Target, a CoA-binding domain-containing protein from Actinomycetes: MATQDSADPRTTDEIVEKILSTYDTITVVGASANTAKAANEVPAHMKHLGWRIIPVNPTADEIVGEKVFRSLSEIPDQVGLVDVFRPGPECADVARAAVEAGATALWLQLGIRSEEARKIAEDAGLLYVEDRCLIIEQRRTGIVPA
Starting binder, a 71-residue minibinder: MDEDPEERLEELIRAFETGDYDDENILEKYETMEEMLRLFREYVEHNRDEEPREELKRAFTKFFNDFFYPD

In silico complex, binder last:
Amino acid sequence: MATQDSADPRTTDEIVEKILSTYDTITVVGASANTAKAANEVPAHMKHLGWRIIPVNPTADEIVGEKVFRSLSEIPDQVGLVDVFRPGPECADVARAAVEAGATALWLQLGIRSEEARKIAEDAGLLYVEDRCLIIEQRRTGIVPA
Amino acid sequence: MDEDPEERLEELIRAFETGDYDDENILEKYETMEEMLRLFREYVEHNRDEEPREELKRAFTKFFNDFFYPD
């Protein structure tokens, strides 16, 4: 018998809208302390709009005015939406860590694609978006944090 | 006629690097990045003069990676 439902029947735009309307906190893997980088500017903009930001970075102490965690497993609160600024080849490992941490959505930023990460996330029931910018999608939808 | 995709991409890279962006301009900044990526993806299938175009491919890839991924 053919397997059913490894893929979400919703369009990417519908998944984007669901994510933006569901989560008030964005956990950012690959966050940067460098204000010239997208991995700083995008989270900073979303924070300005009212989202809580939880940065994940191996070395920095503070990013966008928030305490930084070394990994998803160190975050004591439930991890809902994981936003990723890492090269595509690294994203499968990030997806596995997100699933293990109990995340319910995974978002790879503009320019970042991973078929393996998509399969991992969707097989575990996560909402999945890739190759989309949070800033662009928020402005297109007008959605604000819950 | 339409601009040469390489010339347009180079123009956008320069405008991005010298642009002054704030909260009111941040959407334009990231829409520009999205357009640069679209042009680059279309350009990769191009089979024209290899040497100048190969250097542009390498330059854009480095630029995009440097901007998007922290180190």

The target site combines two helical stretches, one running from A38 to H45 and the other from I135 to R139, with loops around S32, F85 to P87, and L110 to R113. It is mixed in character: L110, I135 and I136 are greasy, E41 and D131 are acidic, and K37, R113 and R139 are basic. The binder meets it with its second helix (positions 26 to 41), the end of its third helix (64 to 68) and a short tail (69 to 71). All structures and all binding outcomes described here are computed; none has been measured in a laboratory. Each design is compared with the best one so far, called the baseline.

The first design makes one substitution, F to M at position 68, near the end of the binder's third helix. F68 lies against the target's A38, F85 and L110. The likely effect of the substitution is that binding gets stronger, by prediction, so M68 enters the baseline. M68 keeps A38 and F85 but gives up L110. Fewer contacts do not explain a gain; perhaps methionine's flexible, still hydrophobic chain fits this patch more easily than a rigid ring.

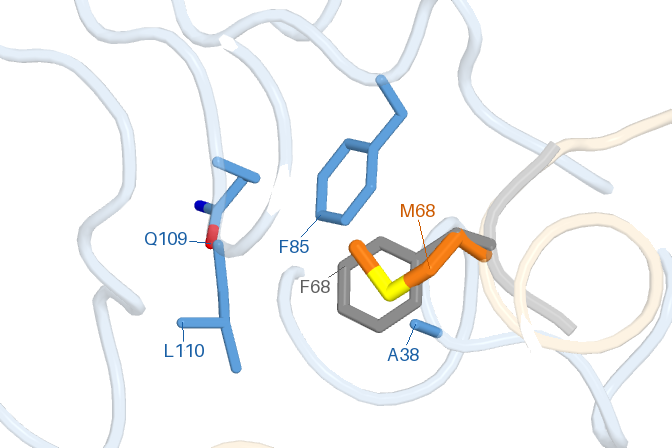
F to M at position 68 of the binder, with target residues A38, F85, Q109 and L110; the old side chain is gray, the new one orange and the target blue. Here and below, any dashes link polar atoms that lie close in one sampled model; the text goes by what most predictions agree on, which may be fewer bonds.

Next comes L to W at position 37, on the second helix, where L37 rests against the target's L110 and G111. Applied to this binder, the substitution is predicted to be detrimental to binding the target, and the baseline keeps L37. W37 still touches G111 and gains a hydrogen bond with D131, but it loses L110. The likely reason is size: the bulkier tryptophan gives up a hydrophobic contact that leucine makes.

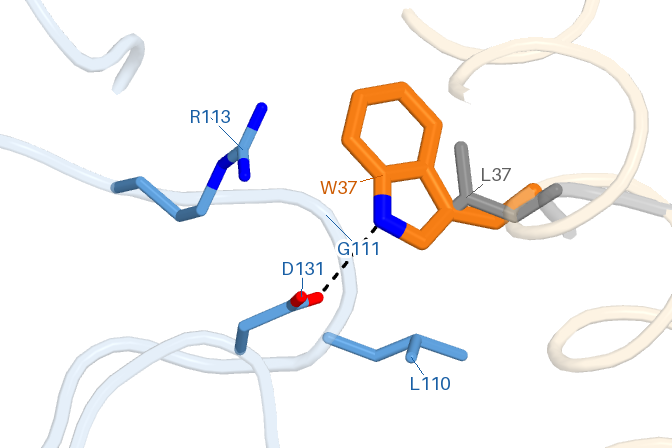
L to W at position 37 of the binder, beside target residues L110, G111, R113 and D131.

Two substitutions now arrive together: E to W at position 34 and F to L at position 64. E34 touches the target's L110 and I136 from the second helix, while F64 covers G111 from the third. Following these substitutions, the modeled complex shows severely impaired binding, and the baseline stands. W34 keeps both of its contacts, but L64 has no steady one, and the binder's M68 shifts off A38 and F85 onto L110. The smaller, non-aromatic leucine may fail to cover G111, though the pair cannot be separated here.

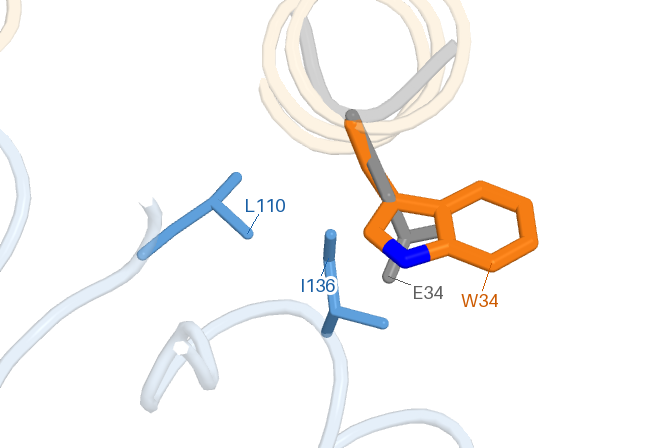
E to W at position 34 of the binder, facing target residues L110 and I136.

The following design changes K to Y at position 29. K29, on the second helix, forms a salt bridge with the target's E41 and lies against it. What is modeled in this case appears to impair binding to the target strongly, so K29 remains. Y29 scarcely reaches E41, and the binder's I26 and Y30 lose their contacts with that residue too. Tyrosine carries no positive charge to pair with the glutamate, which plausibly accounts for much of the loss.

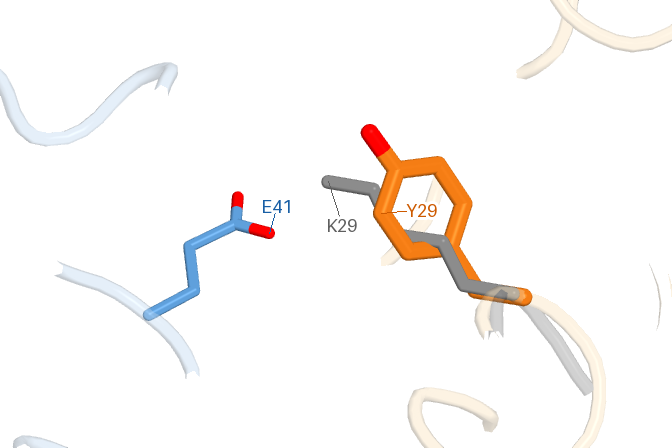
K to Y at position 29 of the binder, next to target residue E41.

Another pair follows, D to E at position 66 and D to N at position 71. D66 makes a hydrogen bond to the target's K37 through its backbone, and D71, in the tail, only grazes K37. Scoring of the pair places it level with the baseline in predicted binding, so neither substitution is adopted. E66 keeps the backbone bond, while N71 has no lasting contact. A bond made by the backbone need not depend on the side chain, which fits the small effect.

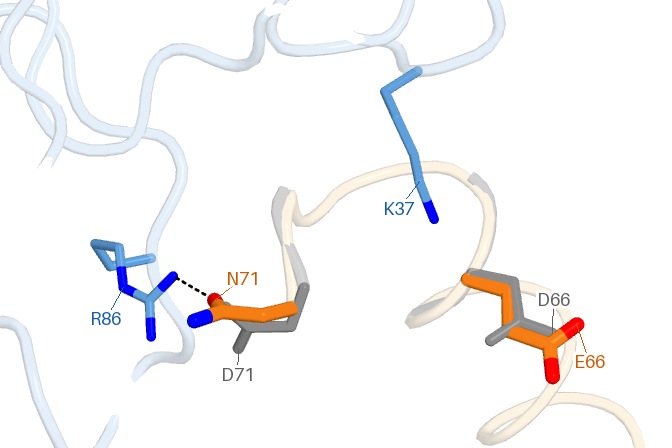
D to E at position 66 and D to N at position 71 of the binder, near target residues K37 and R86.

The next design joins L to I at position 27 with R to D at position 41, both on the second helix. L27 sits on the target's I136 and R139. R41 has a salt bridge with D131 but also lies near the like-charged R113. The affinity annotation for this pair, itself a prediction, reads as no departure from the baseline, which is retained. I27 holds both old contacts and adds I135, and D41 exchanges the D131 salt bridge for one with R113. One hydrophobic residue replaces another, and one ion pair replaces another, so a near-even result is reasonable.

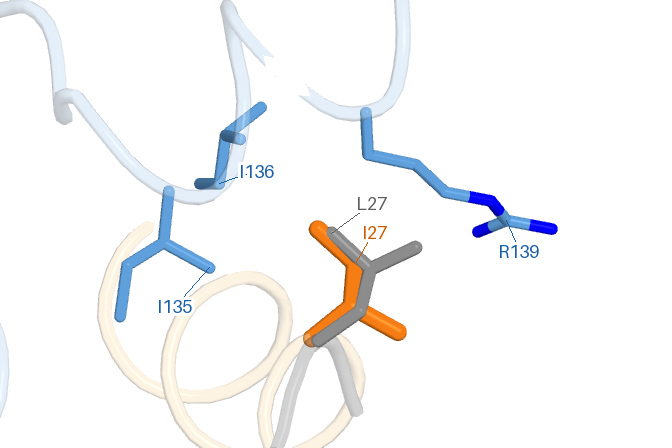
L to I at position 27 of the binder, against target residues I135, I136 and R139.

Position 41 returns in a design combining R to Q there with M to F at position 68. R41 has the mixed surroundings just described, and M68 touches the target's A38 and F85. The likely effect of the two substitutions is that binding gets weaker, according to the model, and the baseline is kept. F68 regains L110, while Q41 has no steady contact and the binder's R38 takes up a salt bridge with D131. Uncharged glutamine cannot form an ion pair, but the return of phenylalanine may matter as much.

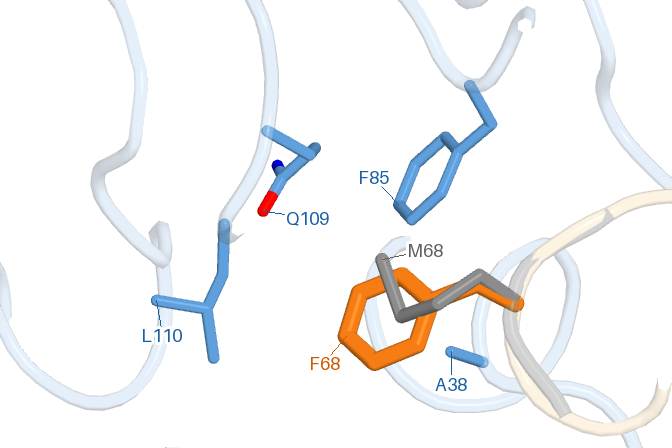
M to F at position 68 of the binder, with target residues A38, F85, Q109 and L110.

Position 64 is now tested alone, F to K. F64 covers the target's G111. Applied to this binder, the substitution is predicted to be detrimental to binding the target, leaving F64 in the baseline. K64 makes no steady contact, and nearby M68 loses both A38 and F85. Charged lysine is a poor stand-in for a hydrophobic ring on this surface.

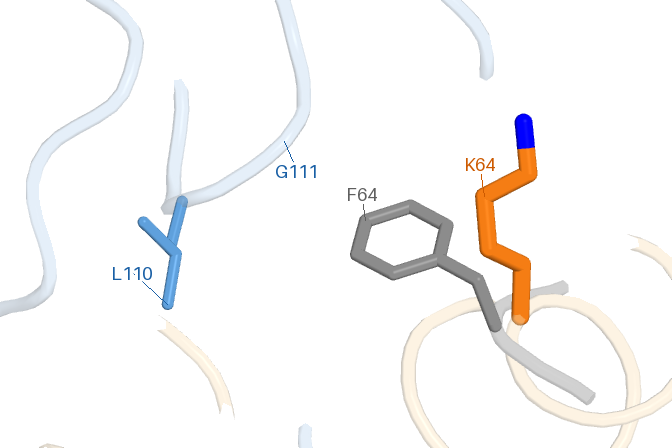
F to K at position 64 of the binder, near target residues L110 and G111.

The next substitution is Y to M at position 30, in the middle of the second helix. Y30 touches the target's A38, E41, V42, C133, I135 and I136, and hydrogen-bonds with E41. Following the substitution, the modeled complex shows essentially unchanged binding, and the baseline stays as it is. M30 retains V42, C133 and I136 only. Its hydrophobic side chain may offset the lost contacts in this largely greasy pocket.

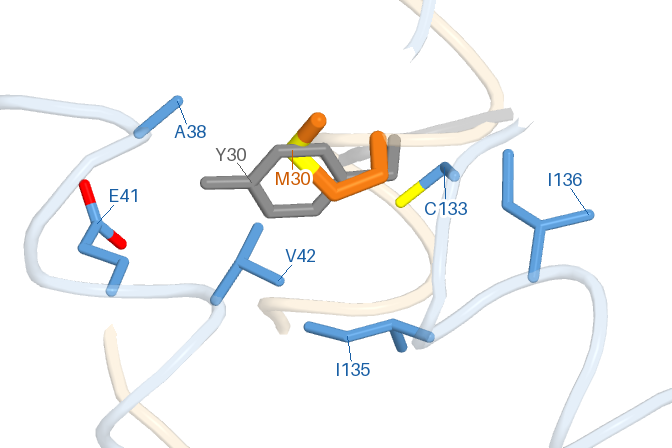
Y to M at position 30 of the binder, among target residues A38, E41, V42, C133, I135 and I136.

Y to L at position 30 is then paired with Y to F at position 69. Y30 has the contacts just listed; Y69, in the tail, covers the target's F85, R86, P87 and I112 and makes a backbone hydrogen bond to K37. What is modeled in this case appears to leave binding to the target unaffected, and neither substitution is carried forward. L30 keeps V42, C133, I135 and I136, and F69 keeps all four side-chain contacts without the backbone bond. Both replacements remain hydrophobic, which fits the level result.

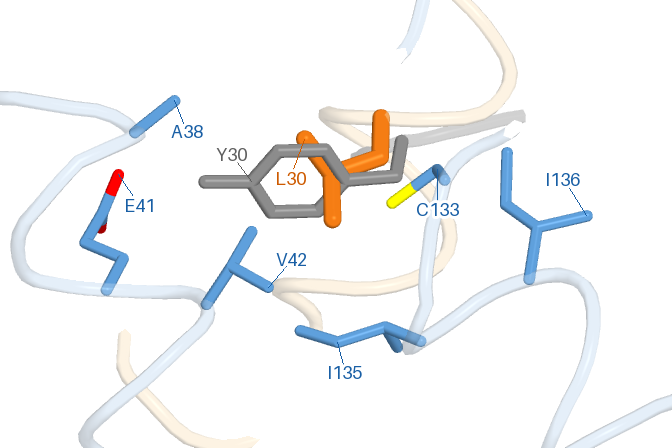
Y to L at position 30 of the binder, with target residues A38, E41, V42, C133, I135 and I136.

K to I at position 29 and D to I at position 66 come next. K29 pairs with the target's E41, and D66 offers its backbone to K37. Scoring of this pair places it far below the baseline in predicted binding, and the baseline is unchanged. I29 has no steady contact, whereas I66 preserves the backbone bond. Losing the positive charge opposite E41 is the likelier cause, although the two substitutions are not isolated.

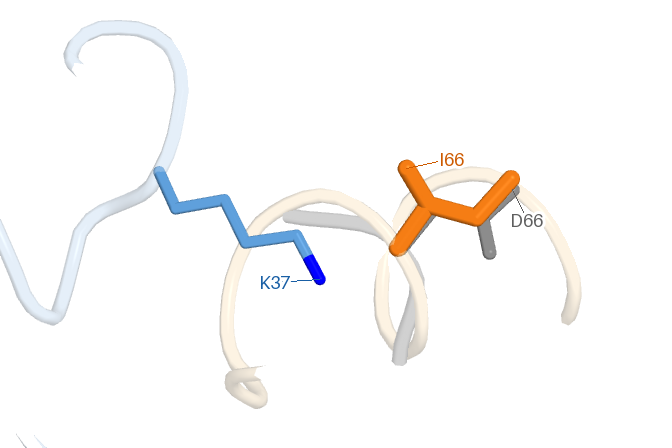
D to I at position 66 of the binder, beside target residue K37.

The following design combines L to N at position 37 with F to D at position 67. L37 touches the target's L110 and G111; F67, on the third helix, lies against A38 and shares a backbone-to-backbone hydrogen bond with it. The predicted affinity annotation is a large decline from the baseline, which holds. N37 keeps L110 and gains a hydrogen bond with D131, while D67 keeps only the backbone bond. Two hydrophobic side chains have become polar, a plausible cost that cannot be divided between them.

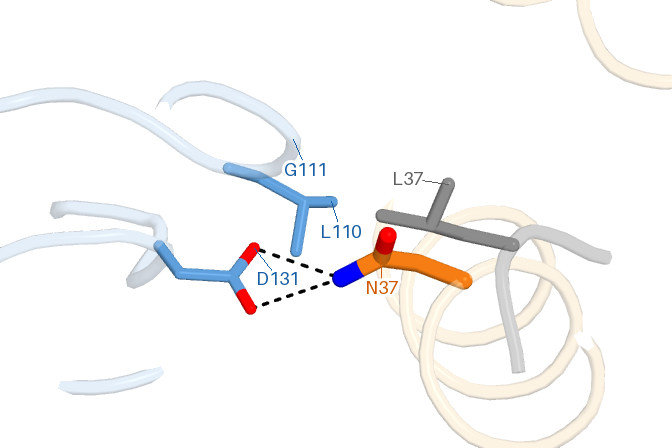
L to N at position 37 of the binder, facing target residues L110, G111 and D131.

Y to F at position 69 is now examined by itself. Y69 covers the target's F85, R86, P87 and I112, with its backbone bonded to K37. The likely effect of the substitution is that binding gets neither stronger nor weaker in the model, and Y69 stays. F69 holds all four side-chain contacts but not the backbone bond. The aromatic ring, common to both residues, seems to matter more here than the hydroxyl.

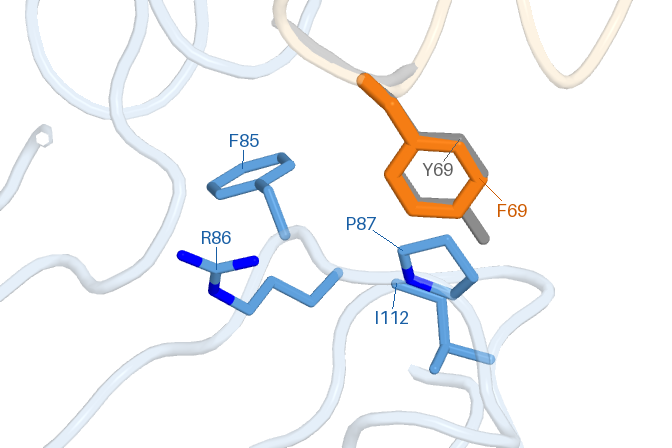
Y to F at position 69 of the binder, over target residues F85, R86, P87 and I112.

The same position changes again, Y to I, together with F to T at position 67. Y69 has its four contacts in the tail, and F67 lies on the target's A38. Applied to this binder, the pair is predicted to be detrimental to binding the target, so the baseline persists. I69 keeps the backbone bond to K37 but loses all four side-chain contacts, and T67 keeps only its backbone bond with A38. Isoleucine is hydrophobic but lacks a ring, and threonine is smaller than phenylalanine; either change could contribute.

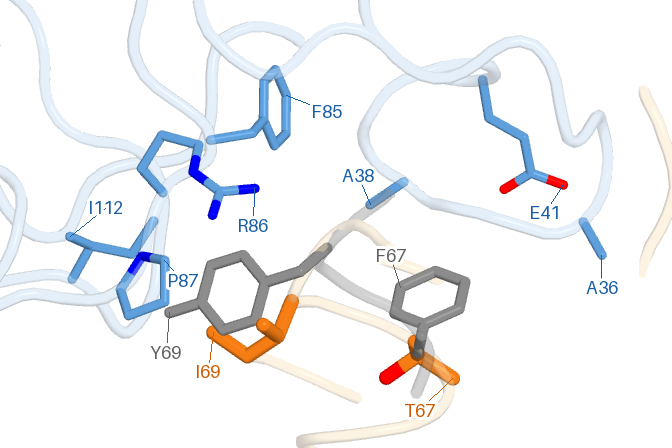
F to T at position 67 and Y to I at position 69 of the binder, with target residues A36, A38, E41, F85, R86, P87 and I112.

Y to F at position 69 then appears alongside P to D at position 70. Y69 covers its usual patch, and P70 touches the target's G30 and S32. Following these substitutions, the modeled complex shows improved binding, and both enter the baseline. F69 keeps its four side-chain contacts. D70 stays against S32 and adds hydrogen bonds with S32 and N57. Since F69 alone is predicted to be neutral, the gain probably owes most to D70, whose polar side chain suits these polar neighbors.

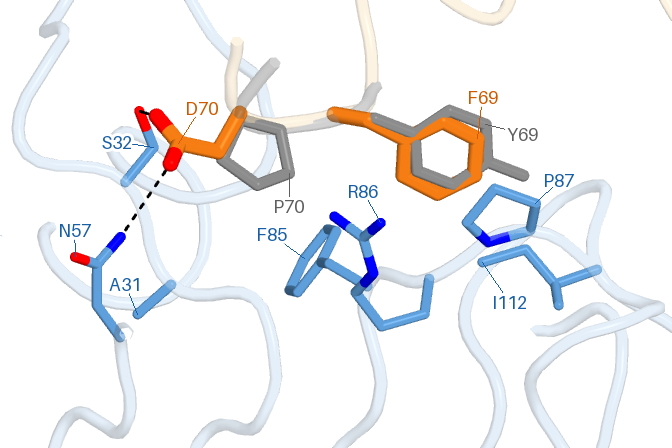
Y to F at position 69 and P to D at position 70 of the binder, near target residues A31, S32, N57, F85, R86, P87 and I112.

The next substitution is E to L at position 31, on the second helix, where E31 touches the target's I136. What is modeled in this case appears to impair binding to the target severely, and E31 is retained. The model no longer places the binder reliably, so no new contacts can be read. Leucine beside isoleucine is not an obvious mismatch, and the contacts leave the result unexplained.

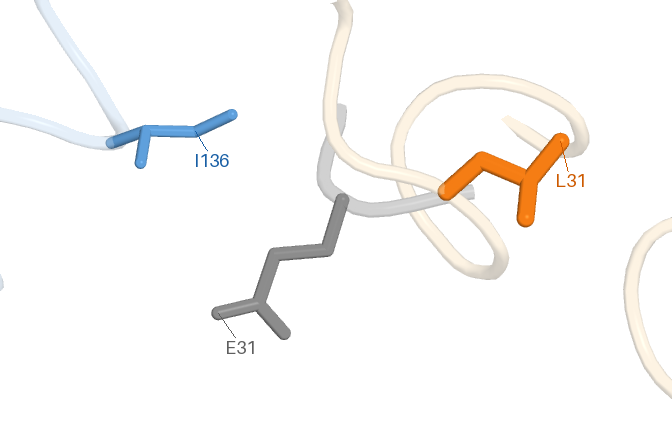
E to L at position 31 of the binder, laid onto the earlier design's pose beside target residue I136.

One more design changes R to F at position 41. R41 has its salt bridge with the target's D131 and lies against the like-charged R113. Scoring of the substitution places it level with the baseline in predicted binding, so R41 stays. F41 barely meets R113 and loses the salt bridge. Arginine's attraction to D131 may be largely offset by its repulsion from R113, so that removing both costs little.

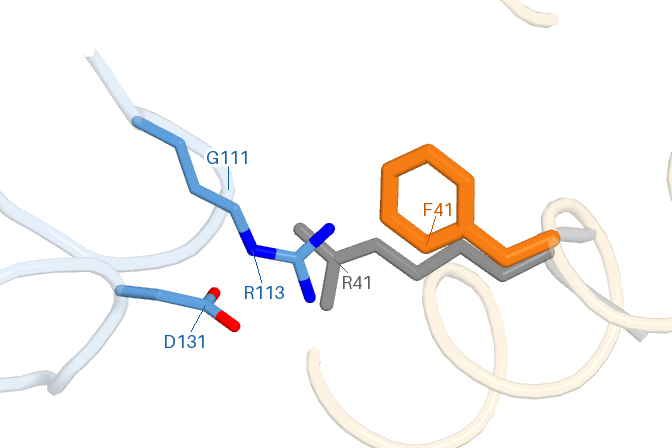
R to F at position 41 of the binder, with target residues G111, R113 and D131.

The best design overall carries M68, F69 and D70, and is predicted to bind far better than the starting binder: MDEDPEERLEELIRAFETGDYDDENILEKYETMEEMLRLFREYVEHNRDEEPREELKRAFTKFFNDFMFDD

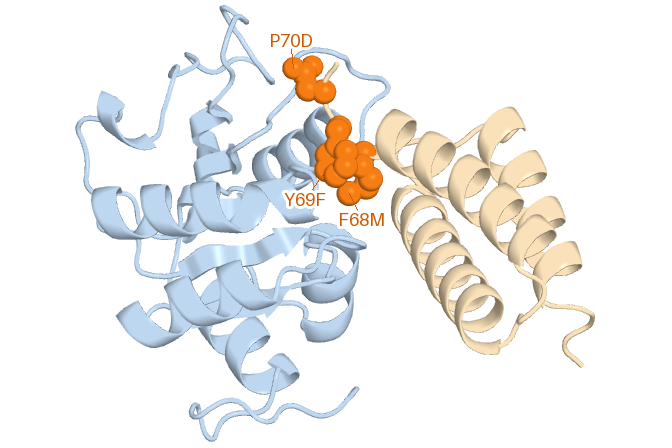
The whole final complex, with the target pale blue, the binder pale orange and the side chains that differ from the start shown as orange spheres.

For this target, the predictions favor a binder with a positive charge at position 29 to pair with the target's E41; both designs without it fall far behind, though one carries a second substitution. At position 37 they favor leucine against L110 and G111 over bulky tryptophan and, less certainly, polar asparagine. At position 64 they favor phenylalanine over G111: lysine fails alone, and leucine fails in a pair. Position 67 probably wants a large hydrophobic side chain against A38, though its replacements were tried only in pairs.

Methionine is favored over phenylalanine at position 68, for reasons the contacts do not settle. Position 69 wants an aromatic ring over F85, R86, P87 and I112, with or without a hydroxyl, and position 70 gains from an aspartate that can reach S32 and N57. Position 30 accepts tyrosine, methionine and probably leucine. Position 41 tolerates phenylalanine and, in a pair, aspartate, so its salt bridge seems dispensable. At position 66, the backbone bond to K37 survives every side chain tried. The changes to avoid are loss of the charge facing E41, polar or charged replacements where the binder covers L110 and G111, and leucine at position 31, where the predictions favor keeping glutamate even though the cause is unclear.